Side-chain changes in a minibinder against a DUF4142 domain-containing protein

The target is a DUF4142 domain-containing protein from Deferribacter.

Target sequence: MKKFIIVIIFLIQTTIYSYADMNSMTDALSTFITSDLLSSYATINTVADLYEYGHYDNDKTLNLISVQDALIDQKQQSIKKLIDSDDFVGEDVQFGYDLIQTYGFMKQEIKYFYDYMKNRNDQNAVKNFHYFREKAWSNIQRLLDLK

Starting binder sequence: MSLREASQKALKKVAPAFMLGLISAARILAGDSEEVNKMLDEIEKKVKNGEGTLEEQLKLYDEAYEKIPAEEPPALAEIFASNE

The predicted pose of the binder on its target:
Amino acid sequence: MKKFIIVIIFLIQTTIYSYADMNSMTDALSTFITSDLLSSYATINTVADLYEYGHYDNDKTLNLISVQDALIDQKQQSIKKLIDSDDFVGEDVQFGYDLIQTYGFMKQEIKYFYDYMKNRNDQNAVKNFHYFREKAWSNIQRLLDLK
Amino acid sequence: MSLREASQKALKKVAPAFMLGLISAARILAGDSEEVNKMLDEIEKKVKNGEGTLEEQLKLYDEAYEKIPAEEPPALAEIFASNE
Repeated sequence: MKKFIIVIIFLIQTTIYSYADMNSMTDALSTFITSDLLSSYATINTVADLYEYGHYDNDKTLNLISVQDALIDQKQQSIKKLIDSDDFVGEDVQFGYDLIQTYGFMKQEIKYFYDYMKNRNDQNAVKNFHYFREKAWSNIQRLLDLK
Repeated sequence: MSLREASQKALKKVAPAFMLGLISAARILAGDSEEVNKMLDEIEKKVKNGEGTLEEQLKLYDEAYEKIPAEEPPALAEIFASNE
């Protein structure tokens, strides 16, 4: 009788603790994801505009953009590791792939921004920069349900 | 709760800081423009008071951004409204 009741109490406490940990980690990770999607997008495009308006020179612009380029690589790799490790299940797997795709569009945006910096008259670079910026933003709007 | 759903909920907490960051960048571009800086002041007030959705605030931001003085149309500008 007493041993059975103690086991039930222990199981209830373990379940509650485990559930709280998962919710707390999801809340933290979701905050980082939302913040990073928005700040990565805004940083790339704000730096590009500050360069175009002449507030940033080539060296400062390249330094700031290359940091974003490298950070995107690490973020995509980290998300891929989570997907491959089976830590994601159900619709979280698809969300992980959608994040990788969105960061991929930002990386393409950066690629064509480098081409624009090499030649301010490169109309192909301008066209592709806008295309991938729009693809990235459209994904961010869809994933975060911006209204 | 899925990670996507949690991220959508987190947007309410993240959006004000995001908007204040955008406004700060736009003030640099606007320089001494009284018209643009006044528009940005109104958006900042709405952000701090929690008035309107992020989408509504971004629309006002794009309107202010379009009025930033430039001798030539910028090739790369228009961050948020281009999907219409």

All structures here are computed rather than measured, and each effect described rests on how a prediction model scores the interface.

Round 1. The change A25→H, in the binder's first helix, makes predicted affinity much higher. Alanine reaches only the target's T46. Histidine keeps that contact, extends to the target's D49 and L50, and hydrogen bonds to D49, while the binder's L29 gives up its contact with L50. The ring probably suits this site because it offers both a flat packing surface and a donor for the carboxylate. This variant becomes the parent.

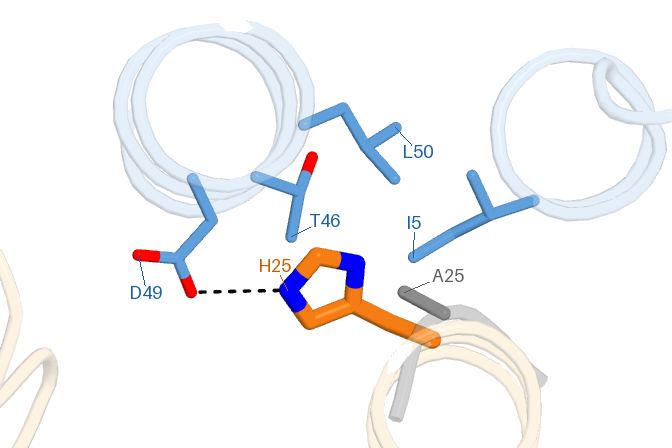
A25→H with the target's T46, D49 and L50; in the close-ups the old side chain is gray, the new one orange and the target's residues blue. These views use one predicted model apiece and draw its polar contacts as dashes; a bond that most other predictions lack is treated as absent in the text.

Round 2. With I68→Y, in the loop after the binder's third helix, the design is inferior to the parent by the score. Either side chain rests against the target's Y53, so the larger ring finds no new partner. The binder's I79 gains contact with the target's D49, but binder residues H25 and L29 lose theirs, including the histidine's hydrogen bond. That indirect loss may explain the result, and I68 stays.

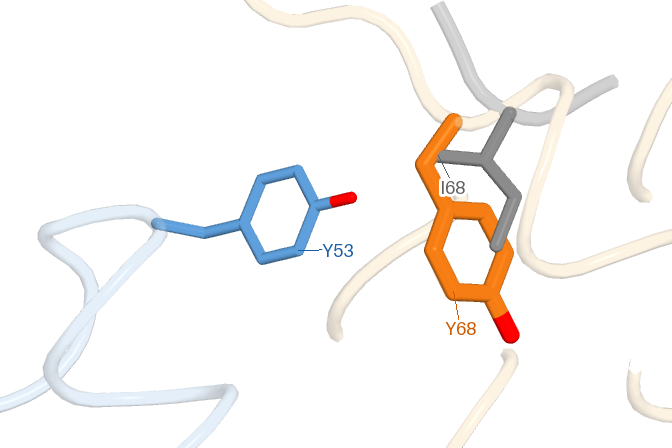
I68→Y beside the target's Y53.

Round 3. H25→I is predicted to diminish binding greatly. Like the original alanine, isoleucine touches only the target's T46, and the contacts with D49 and L50 disappear. The binder's L29 also leaves D49, and a new hydrogen bond from the binder's E55 to the target's Q141 does not compensate. Histidine's advantage therefore seems to come from its shape and polarity, which nonpolar bulk cannot replace. H25 is retained.

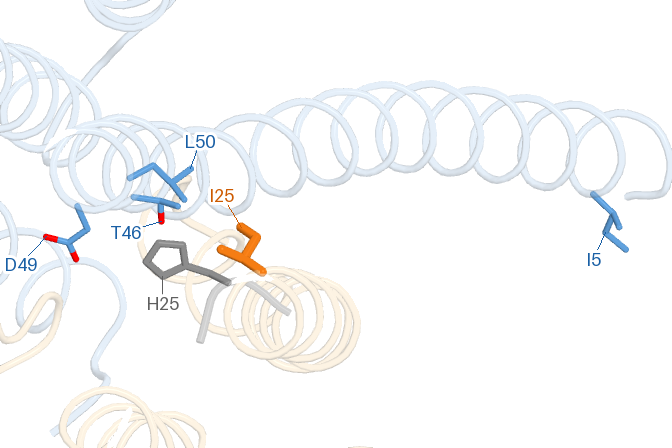
H25→I with the target's T46, D49 and L50.

Round 4. R4→Q, near the start of the first helix, leaves predicted affinity about the same. Arginine lies against the target's F95 and L143 and hydrogen bonds to the backbone of R142, close to that residue's positive charge. Glutamine keeps the F95 contact and bonds to the L143 backbone instead. Relief of charge repulsion may offset the hydrogen bonds lost elsewhere, at binder residues S2, E78 and I79. The parent is unchanged.

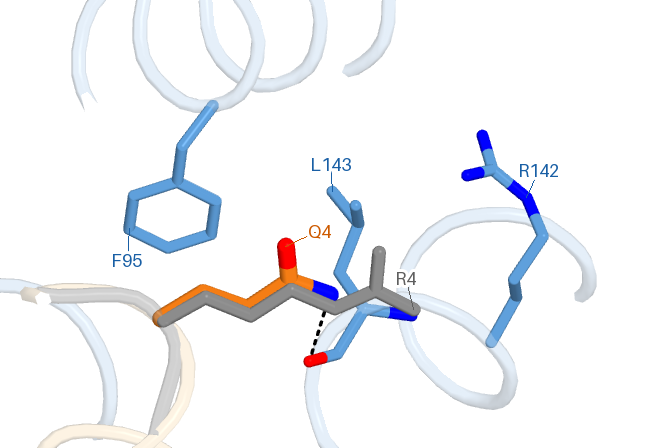
R4→Q with the target's F95, R142 and L143.

Round 5. A77→F, in the binder's C-terminal loop, gives much lower predicted affinity. The alanine's backbone hydrogen bonds to the target's R133, whereas phenylalanine only grazes H130 and R133. The neighboring binder residue L76 loses its backbone bond to the target's E52, and the binder's L29 and Y65 lose packing against the target's D49. The large ring apparently keeps the loop from seating properly, and it is not carried forward.

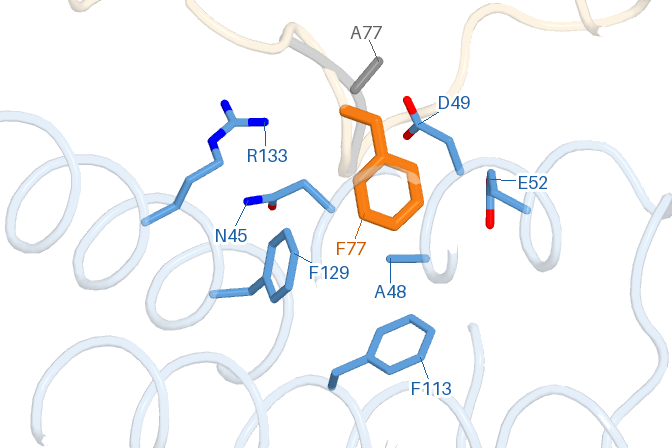
A77→F among the target's D49, E52, F129 and R133.

Round 6. The double change A70→T/A77→P, both in that loop, is far inferior by the score. Position 70 only brushes the target's Y53, before and after. Proline sits against the target's H130 and R133, but the backbone bond from position 77 to R133 is gone. The binder's L76 and I79 pick up contacts around the target's T46, A48 and D49, while its H25 and L29 let go of D49. This round alone cannot divide the cost between the changes, and neither is kept.

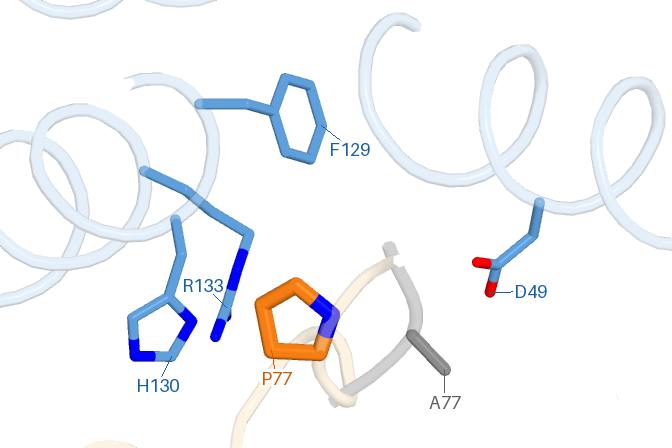
A77→P with the target's D49, F129, H130 and R133.

Round 7. A77→P alone is predicted to diminish binding. Proline touches the target's H130 and again lacks the backbone bond to R133, although the binder's I79 now makes one. The binder's L76 gains the target's A48 but loses its bond to E52 and its contact with Y116. Proline's restricted backbone may distort the loop. The milder drop than in round 6 suggests that T70 added to the cost there. A77 remains.

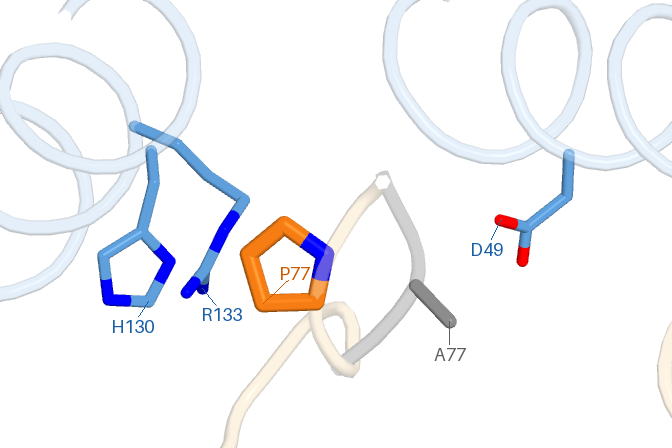
A77→P with the target's D49, H130 and R133.

Round 8. A10→S/I28→T, both in the first helix, raises predicted affinity above the parent's. A10 only skims the target's S30, T31 and T34, whereas serine hydrogen bonds to S30 and T31. Position 28 stays at the fringe of the target's L50 and H55 with either residue, and the binder's I79 loses a backbone bond to the target's Y41. A small hydroxyl facing other hydroxyls is a plausible source of the gain, but neither change is tested alone. Both enter the new parent.

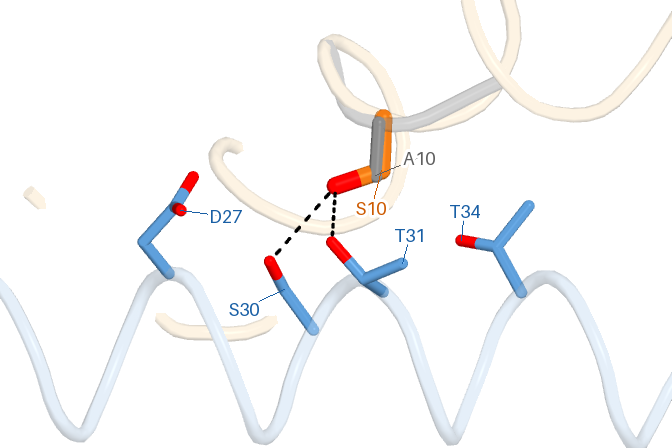
A10→S with the target's D27, S30, T31 and T34.

Round 9. R4→E is about level with the parent by the score. Glutamate keeps the contact with the target's F95 but gives up the arginine's contact with L143 and its bond to the R142 backbone. Reversing the charge near R142 might be expected to help, yet no salt bridge appears. Positive, neutral and negative residues all fare alike here, so charge seems to matter little. The parent keeps R4.

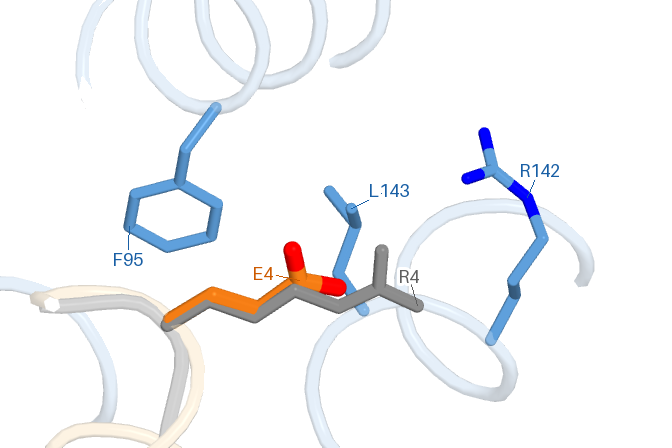
R4→E with the target's F95, R142 and L143.

Round 10. Predicted affinity is far lower with L76→E, in the C-terminal loop. Leucine nestles among the target's E52, F113, Y116, V126 and F129, and its backbone bonds to E52 and R133. Glutamate makes only a glancing contact with the target's R120. The binder settles into a different position, losing packing from its L29 and Y65 to the target's D49 and from its I68 to Y53. A carboxylate is probably too costly to bury in this largely nonpolar pocket beside an acidic residue. L76 is kept.

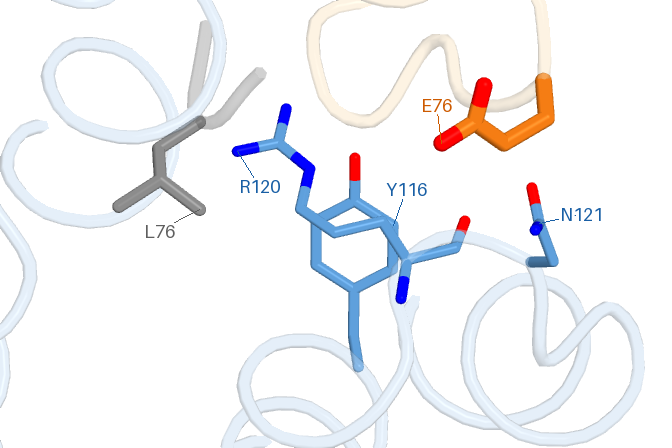
L76→E with the target's Y116, R120 and N121, the old binder overlaid on the new pose.

Round 11. S2→Y/L3→I, where the first helix begins, is predicted to diminish binding. Serine contacts the target's E91, while tyrosine only brushes D92. Isoleucine keeps the leucine's contacts with the target's L29, F88 and F95 and its backbone bond to D92, and packs against D92, but loses S30 and I33. Further along, the binder's S7 gains the target's S30 and its L11 loses L144. Isoleucine's earlier branch may fill the hydrophobic patch less well, though either change could be responsible. Both are dropped.

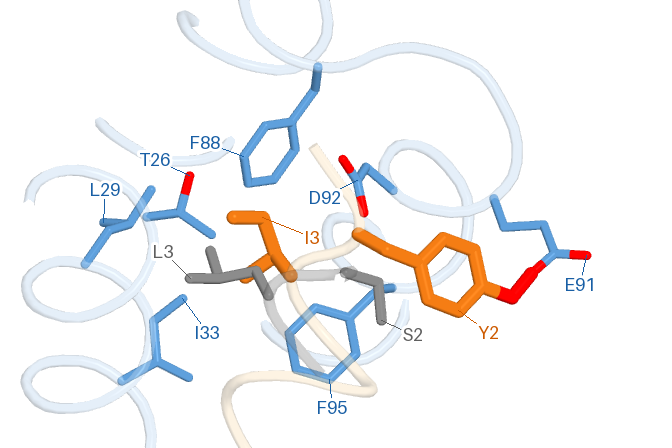
S2→Y/L3→I with the target's L29, I33, F88, E91, D92 and F95.

Round 12. P69→W, in the loop after the third helix, has no appreciable effect on predicted affinity. Both residues make only marginal contact with the target's Y53. Binder residues E55, A70 and L76 lose packing against the target's K147, Y53 and V126, respectively, at no evident cost. The position seems too peripheral for a large ring to help, and P69 stays.

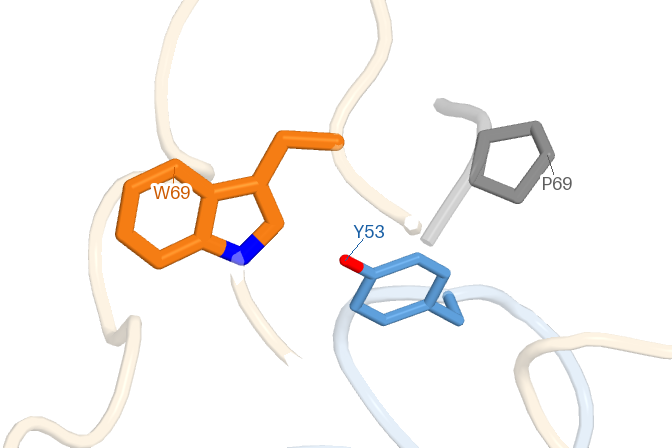
P69→W near the target's Y53, the old binder overlaid on the new pose.

Round 13. S7→A, in the first helix, is roughly equal to the parent by the score. The hydrogen bond from this position to the target's T34 uses the binder's backbone, so it survives removal of the hydroxyl. The binder's S10 trades its bond to the target's T31 for simple packing, which suggests that this bond is dispensable. The parent stands.

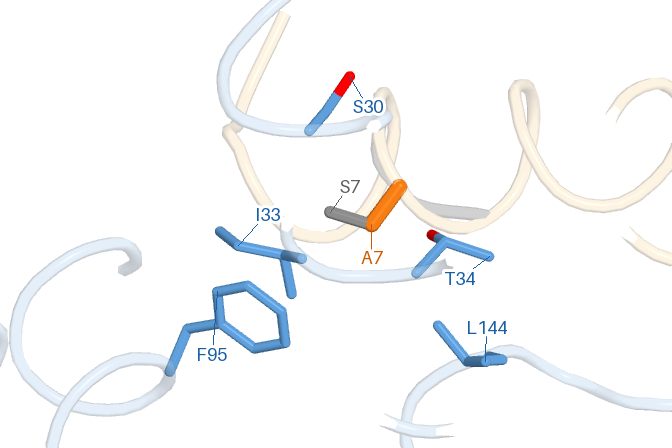
S7→A with the target's S30, I33, T34 and F95.

Round 14. A6→E/L22→A, both in the first helix, lowers predicted affinity. A6 has only faint contact with the target's T26 and S30; glutamate rests against T26 but brings its charge near D27. Shortening L22 removes a light contact with the target's A42, and the binder's A70 also leaves the target's Y53. Charge repulsion, lost nonpolar surface or both could explain the decline. Neither change is adopted.

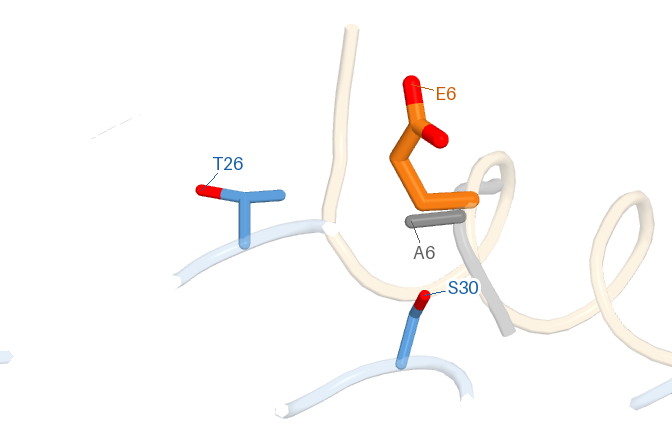
A6→E with the target's T26 and S30.

Round 15. The conservative loop change A77→V is inferior by the score. Valine preserves the backbone bond to the target's R133, so the contacts do not explain the drop. Since phenylalanine and proline also fall short of alanine, the loop may need a small residue that leaves its backbone unhindered. A77 again remains.

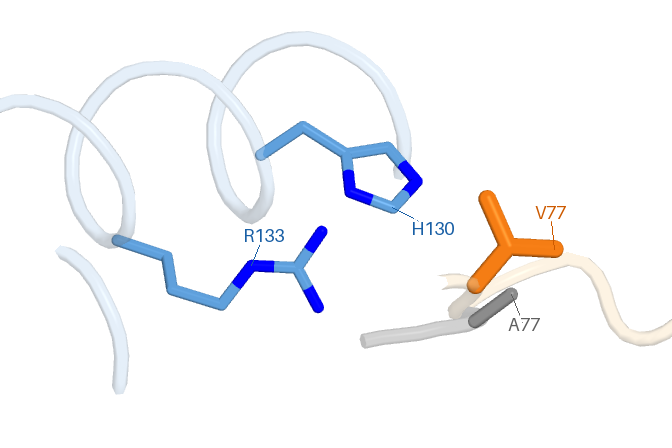
A77→V with the target's H130 and R133.

Round 16. A81→V, near the binder's C terminus, is predicted to boost binding. Neither residue makes lasting contact with the target, so the interface offers no direct explanation. Valine might influence how the loop lies, but that is conjecture. The change is carried forward.

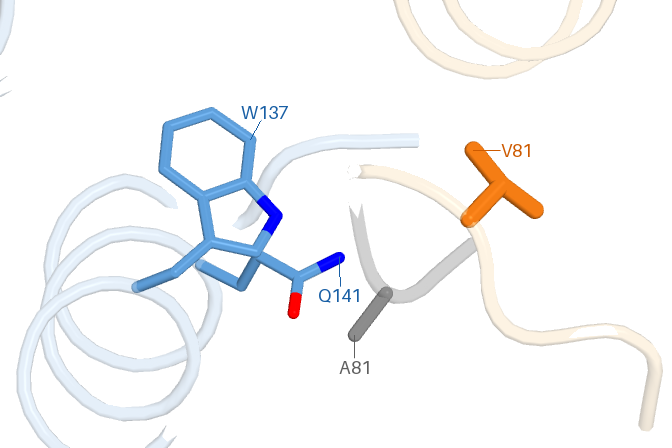
A81→V near the target's W137 and Q141.

The best design overall carries A10→S/A25→H/I28→T/A81→V. Its interface is confidently modelled, and its predicted affinity is much higher than that of the starting binder.

Final binder sequence: MSLREASQKSLKKVAPAFMLGLISHARTLAGDSEEVNKMLDEIEKKVKNGEGTLEEQLKLYDEAYEKIPAEEPPALAEIFVSNE

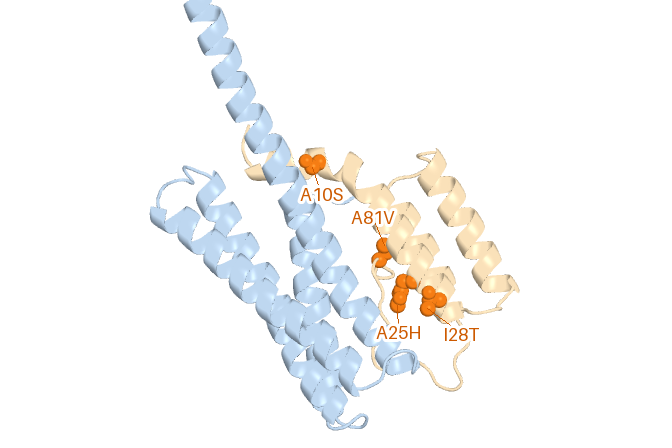
The final complex, with the target pale blue, the binder pale orange and the side chains that differ from the start as orange spheres.

Against this target, the predictions favor nonpolar anchors combined with a few well-placed polar groups. Binder position 76 wants a hydrophobic residue such as leucine in the pocket formed by the target's F113, Y116, V126 and F129, with alanine at 77 and backbone bonds to the target's E52 and R133. Binder position 25 prefers histidine, which reaches the target's D49, to alanine or isoleucine. Serine at 10, facing the target's S30 and T31, is favored together with threonine at 28, and valine is favored at 81 for reasons that remain unclear.

The binder's L3 covers the hydrophobic patch around the target's F88 and F95. Binder residues L11, V14, F18, L54, L58 and F80 supply further nonpolar contact, and Y65 bonds to the target's D49, although none of these is varied. Binder positions 4, 7 and 69 tolerate the replacements tried, without gain.

The predictions disfavor an acidic residue at binder position 76, larger or more rigid residues at 77, and tyrosine at 68. The pairs S2→Y/L3→I and A6→E/L22→A are also best avoided. Contacts with the target's D49 deserve a check after any change, because several designs with lower predicted affinity lose them even when the altered residue lies elsewhere.